# Side-chain substitutions in a minibinder against a putative bacterial acetyltransferase

Target, a putative bacterial acetyltransferase: MQIREANIKDSEGIKSLHLQAFDDSEAKLVSDLAVNLLHEKSTIKIISLVAIYKDTVIGHVTFSPVFLDSTGKHFGYILAPLAVLPAHQNQGAGSKIVKHGLDTISSLGAFIVFVYGDPQYYSRFGFKKEPAQNFTPPYVLEYPEGWQAMKLNSAVFPEGSRLTCVNSLNDPQLW

Starting minibinder: QEELSPEERRRRLRDAVASFFWSIYKALRQQRAAARERDGDDDSPDDREIEELIALNKAQRKRMLALLDQ

Structure prediction before any mutation:
């Protein structure tokens, strides 16, 4: 299994992966998000990673920048979306691609990364509720207990702020 | 490998409870999306019933997680 940055030629593999990983109307929403983020223009680079096995995209994750609404300044990243082919789930592929992405954004000097997701799944990477509690996502969450973050260094943070995300994440159905 | 402290066991239990309610919430959200696609609006009888179940999920998880935070 090889992990590398995605490029435009991976669009169909990424779309197919997300459609297979989710078997419902959410699959279309998340696959569209993944492809839209791959094509999105952003002053802070969007990090899109694919896991490749036998020339097939078996995993994908995107880290996109988040900004403090109060200042407009780049603050960190948000992890969304994440998918692994069902046949490759529970074999560590998801953990490997997430860790690779965390290492990448940490090497770029990121202070913090956010996620909106299953608390038990993400807690193994160090995501916790406490670092996220004073940072408000762009839309009101139906499941605020899934809003989590992980500090990537010991920098002093602002006390709190509403966050803004890249345009592809400006869809209330994603929150 | 060390045995988990009481604090770590409670944290793991809290995460498990939150994850259990997360799974139910995701299923309800999927059903809400399917109902809206089928019925063409967000105020059908099925949509209202699913919204009530989502609200109950939120209320019950708040109560259970509060007990774990005492």
């Amino acid at each position: 299994m090889q992990i590398r940055e995605a490029n435009i030629k991976d669009s169909e593999g990424i779309k197919s992966l997300h459609l297979q990983a989710f078997d419902d109307s959410e699959a279309k929403l998340v696959s569209d998000l993944a492809v839209n983020l791959l094509h999105e223009k952003s002053t802070i680079k969007i990090i899109s990673l694919v896991a490749i096995y036998k020339d097939t995209v078996i995993g994908h994750v995107t880290f996109s920048p988040v900004f403090l609404d109060s200042t407009g300044k780049h603050f960190g990243y948000i992890l969304a979306p994440l998918a692994v082919l069902p046949a490759h789930q529970n074999q560590g592929a998801g953990s490997k691609i997430v860790k690779h992405g965390l290492d990448t954004i940490s090497s770029l000097g990121a202070f913090i990364v956010f996620v909106y997701g299953d608390p038990q799944y993400y807690s193994r990477f160090g995501f916790k509720k406490e670092p996220a509690q004073n940072f408000t996502p762009p839309y009101v969450l139906e499941y605020p207990e899934g809003w989590q973050a992980m500090k990537l260094n010991s920098a002093v943070f602002p006390e709190g702020s509403r966050l803004t995300c890249v345009n592809s994440l400006n869809d209330p159905q994603l929150w | 490998q060390e045995e988990l402290s009481p604090e770590e066991r409670r944290r793991r239990l809290r995460d498990a409870v939150a994850s259990f309610f997360w799974s139910i919430y995701k299923a309800l959200r999927q059903q809400r999306a399917a109902a809206r696609e089928r019925d063409g609006d967000d105020d059908s009888p099925d949509d209202r019933e699913i919204e009530e179940l989502i609200a109950l999920n939120k209320a019950q998880r708040k109560r259970m997680l509060a007990l774990l935070d005492q």

All structures and effects described here are predictions, not measurements.

## Round 1: Trp22 to Val, Arg29 to Ile, Gln30 to Asn

What follows from these substitutions in the binder's first helix?

Prediction: Affinity falls sharply, and no reliable pose emerges. In the baseline (the best design so far), Trp22 lies against target Tyr116, Gly117, Asp118 and Tyr143, while Arg29 and Gln30 hydrogen-bond to the target's Gln173 backbone and Asp24, respectively. Valine probably cannot fill the tryptophan's space, though no substitution is isolated.

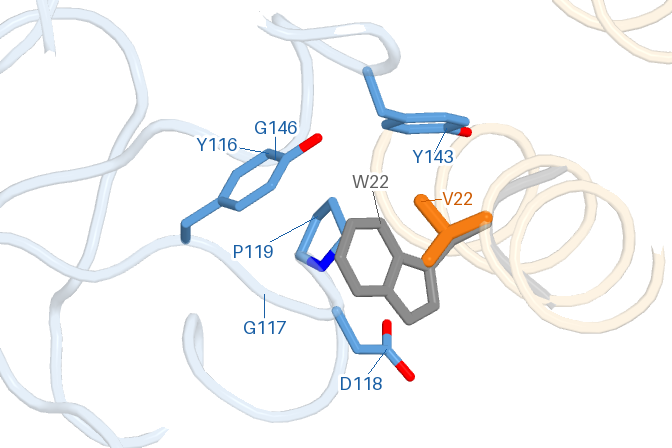
Trp22 to Val overlaid on the baseline pose near Tyr116, Asp118 and Tyr143, with the old side chain gray, the new orange and target residues blue. These views use one predicted model apiece and draw its polar contacts as dashes; the text counts only contacts that most of the models share.

## Round 2: Arg29 to Val, Lys58 to Arg, Arg61 to Gly

How does this set, spanning both helices, fare?

Prediction: The binder is expected to be far weaker, with no dependable placement. Glycine cannot reproduce Arg61's salt bridge to target Glu145 or its hydrogen bond to the Glu142 backbone. That may contribute, but Arg29's hydrogen-bonding group goes too, and position 58, which grazes target Glu142, also changes.

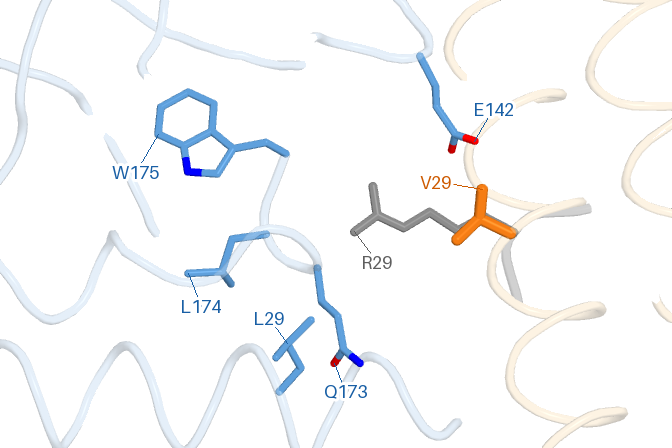
Arg29 to Val overlaid on the baseline pose near target Gln173 and Trp175.

## Round 3: Phe21 to Ser

What does a small polar residue do here in the first helix?

Prediction: A large loss results. Phe21 rests against target Tyr143. Serine still touches it and adds a hydrogen bond, but binder Trp22 and Arg61 lose hydrogen bonds involving backbone atoms. The new contacts apparently cannot replace aromatic packing.

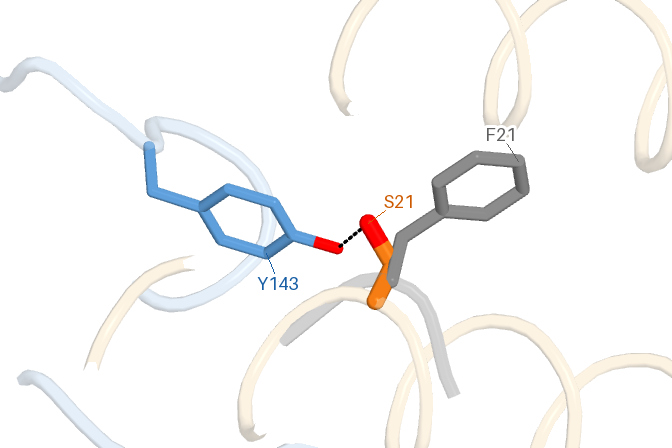
Phe21 to Ser beside target Tyr143.

## Round 4: Phe21 to Val, Arg29 to Val, Leu65 to Val

What happens with valine at all three positions?

Prediction: Binding is much less likely, by the model, which finds no convincing pose. The original residues meet target Tyr143, Gln173 and Glu145, respectively. Losing the Phe21 ring is a plausible cause, given round 3, but is not isolated.

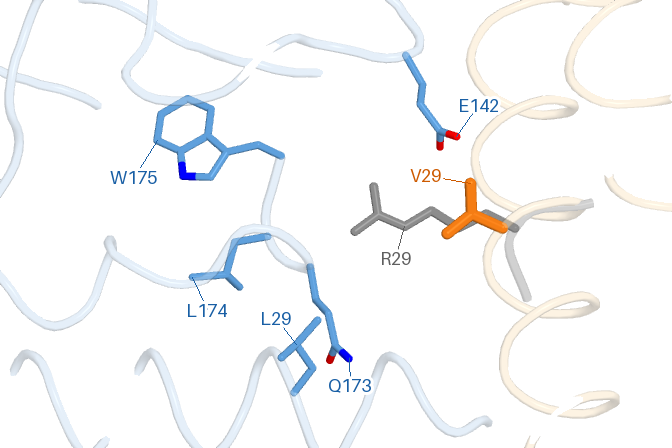
Arg29 to Val overlaid on the baseline pose near target Glu142 and Gln173.

## Round 5: Ala16 to Asn

How does an amide at this first-helix position affect binding?

Prediction: The effect is negative. Both residues only brush target Gln120, and binder Ser19 gains a hydrogen bond to it. The contacts do not explain the loss.

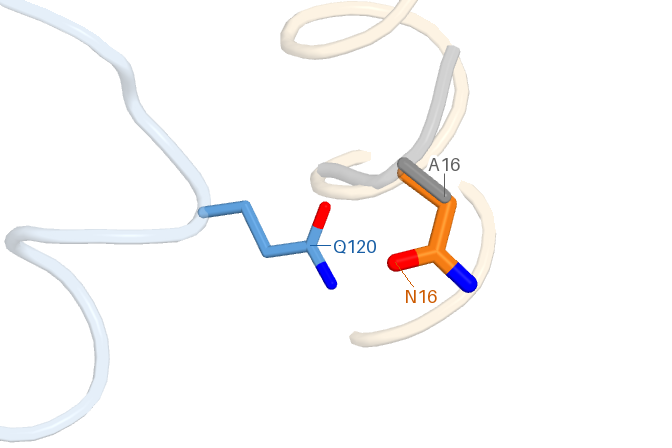
Ala16 to Asn near target Gln120.

## Round 6: Asp15 to Leu, Arg29 to Val, Asn57 to Gln

What is the net effect of this combination?

Prediction: Affinity falls. Leu15 packs against target Pro119 and Ser123, which aspartate only skims, and position 57 remains marginal. However, Val29 loses touch with the target, and binder Arg61 loses its hydrogen bond to the target's Glu142 backbone. These losses may outweigh the added packing.

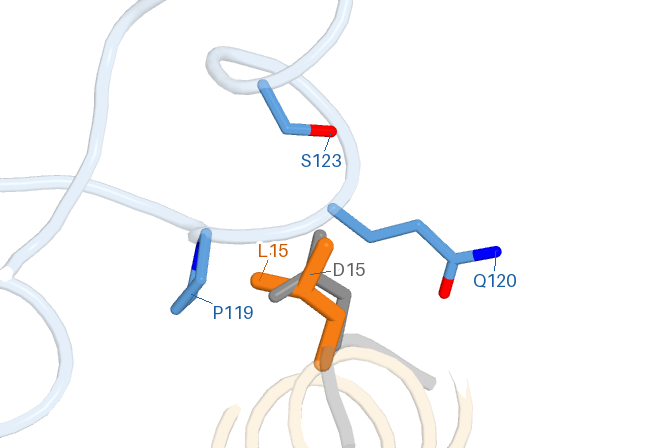
Asp15 to Leu near target Pro119, Gln120 and Ser123.

## Round 7: Lys62 to Glu

What does reversing this charge in the second helix do?

Prediction: Affinity rises, and Glu62 joins the baseline. Lysine scarcely reaches target Glu145, and glutamate puts a like charge near it. That would ordinarily be unfavorable, so the contacts leave the gain unexplained.

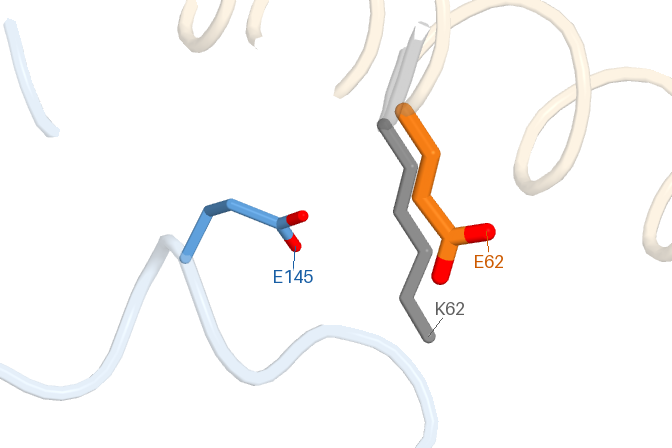
Lys62 to Glu near target Glu145.

## Round 8: Arg61 to Met

How does a long, neutral side chain compare in this second-helix position?

Prediction: A weaker binder is expected. Methionine keeps the packing against target Tyr143 and Glu145, but loses the Glu145 salt bridge and the hydrogen bond to the Glu142 backbone. Although binder Arg29 picks up salt bridges as other contacts shift, arginine's charged tip appears to matter at position 61.

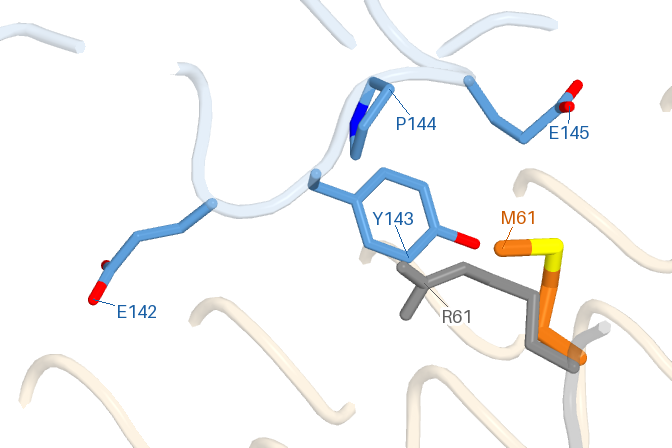
Arg61 to Met beside target Glu142, Tyr143 and Glu145.

## Round 9: Ser19 to Thr

What does an extra methyl group in the first helix change?

Prediction: Affinity drops steeply, leaving no trustworthy pose. Ser19 hydrogen-bonds to target Asp118 and sits against Gln120. Threonine keeps the hydroxyl, so its branched shape may be too bulky here, or less suited to the helix.

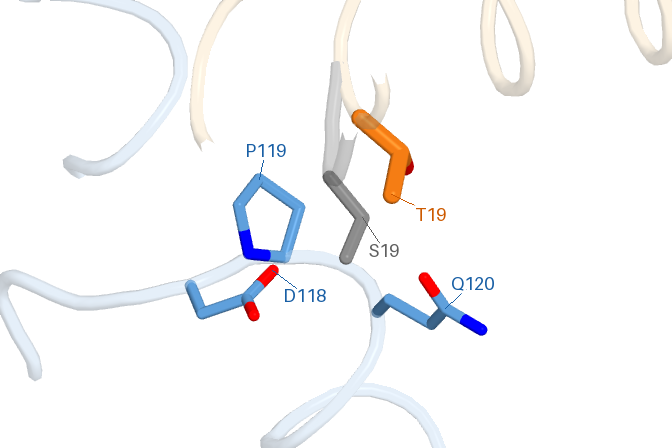
Ser19 to Thr overlaid on the baseline pose near target Asp118, Pro119 and Gln120.

## Round 10: Gln30 to Arg

How does a positive charge fare at this first-helix position?

Prediction: Affinity is essentially unchanged, so Gln30 stays. In the current baseline, glutamine packs against and hydrogen-bonds to target Glu26. Arginine only grazes the acidic Asp23 and Glu26, perhaps too loosely to profit from their charge.

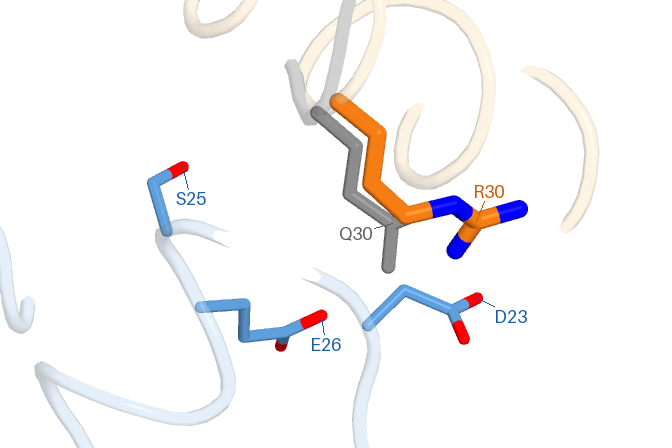
Gln30 to Arg near target Asp23, Ser25 and Glu26.

## Round 11: Gln30 to Tyr

What about an aromatic ring in the same place?

Prediction: The effect is neutral, and the baseline stands. Tyrosine retains packing and hydrogen bonding with target Glu26, and adds packing and a backbone hydrogen bond with Ser25. Extra contacts here evidently need not bring a predicted gain.

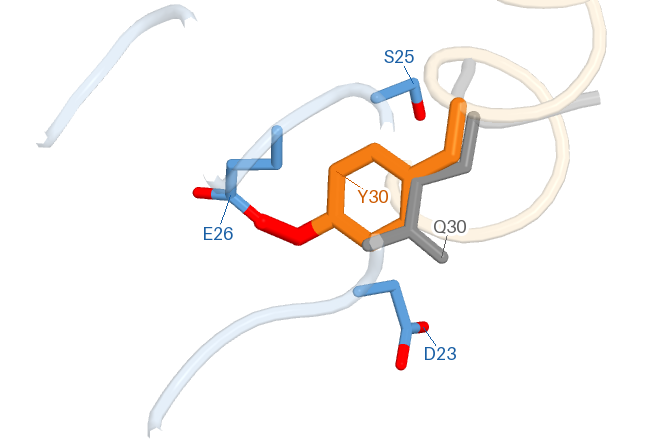
Gln30 to Tyr near target Ser25 and Glu26.

## Round 12: Ala18 to Val, Asn57 to His, Leu65 to Met

What do these substitutions across both helices achieve together?

Prediction: The effect is strongly negative. Val18 keeps alanine's contact with target Pro119, and both Val18 and His57 now press on Tyr143. Met65 loses leucine's contact with Glu145. Crowding around Tyr143 is possible, but no single substitution can be blamed.

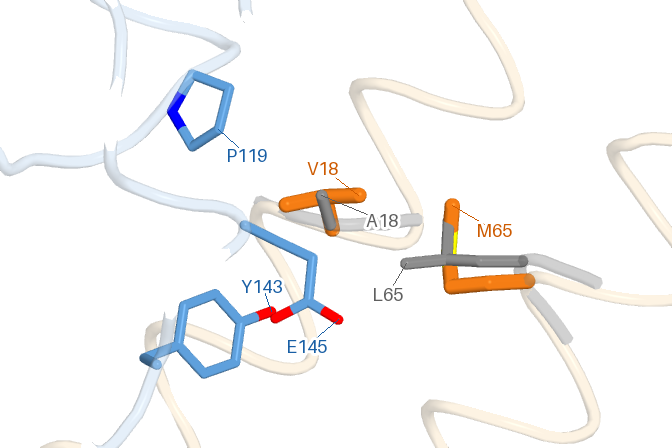
Ala18 to Val and Leu65 to Met near target Pro119, Tyr143 and Glu145.

## Round 13: Gln1 to Asn, Ser23 to His, Gln30 to Arg

How do substitutions at the N-terminus and in the first helix combine?

Prediction: A stronger binder is expected, and all three enter the baseline. Position 1 makes no lasting target contact. His23 hydrogen-bonds to target Asp118, unlike serine. Arg30 now forms a salt bridge with target Glu26, and binder Arg29 one with Glu142. Since Arg30 alone is neutral, His23 is a plausible contributor, though it is never tested by itself.

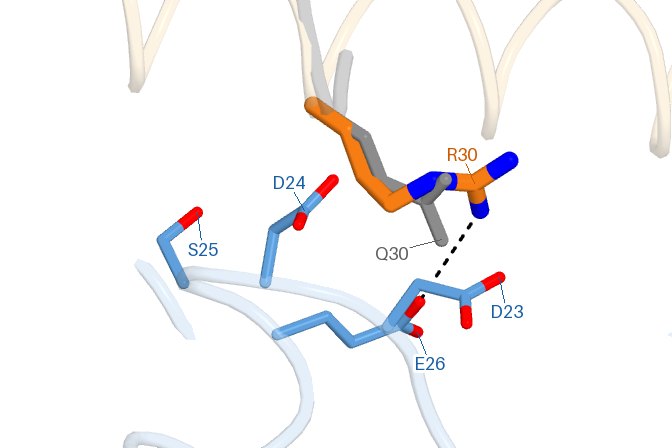
Gln30 to Arg beside target Asp23 and Glu26.

## Round 14: Phe21 to Ser

How does this substitution behave in the updated baseline?

Prediction: Binding becomes far less likely, by the model, and no credible pose remains. As in round 3, the likely cause is losing the ring that lies against target Tyr143.

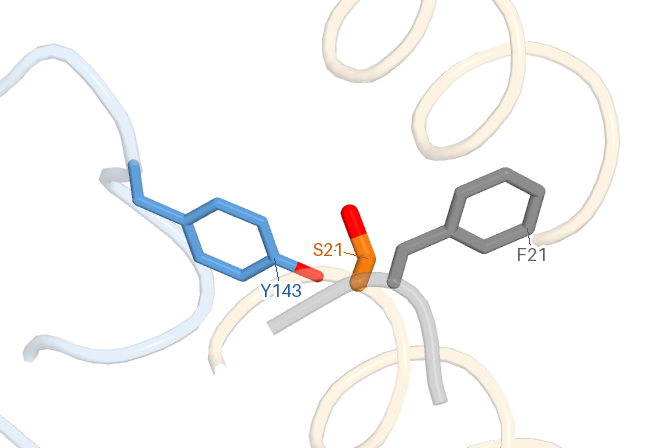
Phe21 to Ser overlaid on the baseline pose beside target Tyr143.

## Round 15: Arg30 to Asn

What happens with a short, neutral side chain here?

Prediction: Affinity holds about level, and Arg30 stays. Asparagine trades the salt bridge with target Glu26 for a hydrogen bond to Ser25, and binder Arg29 loses its bridge to Glu142. Neither bridge seems essential.

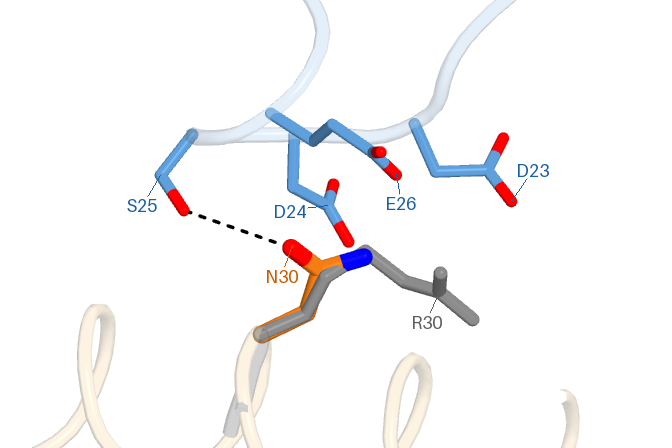
Arg30 to Asn near target Ser25 and Glu26.

## Round 16: Ser5 to Thr, His23 to Tyr, Gln60 to Ala

What comes of changing the N-terminal loop and both helices?

Prediction: There is no appreciable change, so the baseline is kept. Positions 5 and 60 make no steady contact before or after. Tyr23 preserves the hydrogen bond to target Asp118 and adds packing, suggesting that either polar ring can serve.

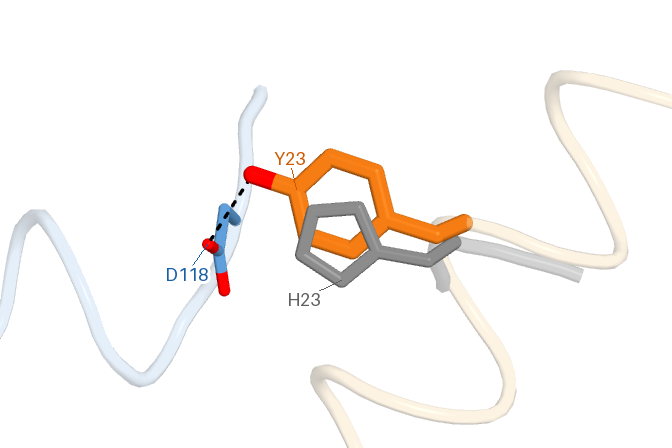
His23 to Tyr beside target Asp118.

## Round 17: Ala18 to Leu

What does a larger hydrophobic residue do at this first-helix position?

Prediction: The result is a gain, and Leu18 is retained. It keeps alanine's packing on target Pro119 and backbone hydrogen bond with Tyr143, and also reaches Glu145, which binder Leu65 stops touching. Binder Ser19 gains a hydrogen bond to target Gln120. Leucine may fill space that alanine leaves open, without the branching near the backbone that valine brings in round 12.

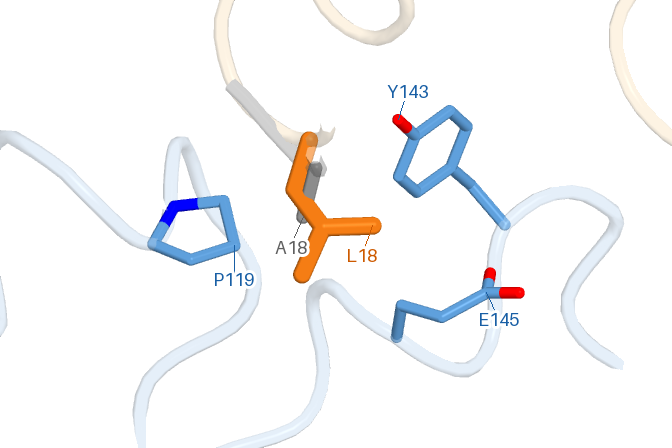
Ala18 to Leu beside target Pro119, Tyr143 and Glu145.

## What the target wants from a binder

The best design carries Gln1 to Asn, Ala18 to Leu, Ser23 to His, Gln30 to Arg and Lys62 to Glu. It is predicted to be a far stronger binder than the start, with a confidently modelled interface.

Final minibinder: NEELSPEERRRRLRDAVLSFFWHIYKALRRQRAAARERDGDDDSPDDREIEELIALNKAQRERMLALLDQ

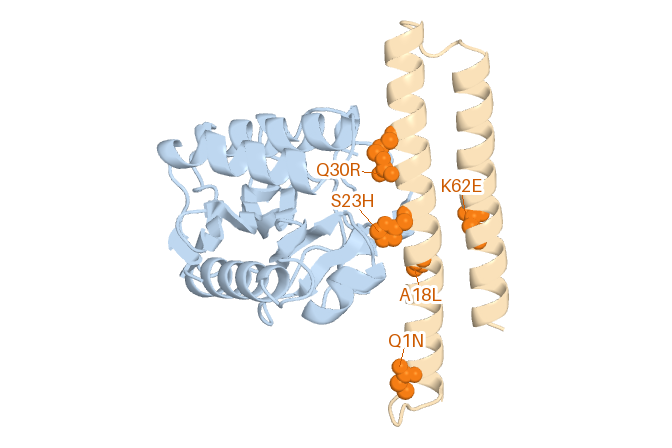
The final complex, with the target pale blue, the binder pale orange and side chains that differ from the start as orange spheres.

The predictions favor a hydrophobic center around target Tyr143 and Pro119, built from binder Leu18, Phe21 and Trp22, although Trp22 is only changed alongside other residues. Target Asp118 suits a small serine at binder position 19 and, less certainly, a hydrogen-bonding ring at 23.

Around the center, the models favor Arg61 against target Glu142 and Glu145. Binder Tyr25 and Arg32 also engage Glu142, but are untested. Arg29 reaches the backbone of target Gln173 and Trp175 and seems worth keeping, though it is never varied alone. Position 30 accepts varied polar side chains, and glutamate is preferred to lysine at 62 for reasons the contacts do not reveal.

The predictions argue against shrinking Phe21, removing Arg61's charge, or placing threonine at 19 or asparagine at 16.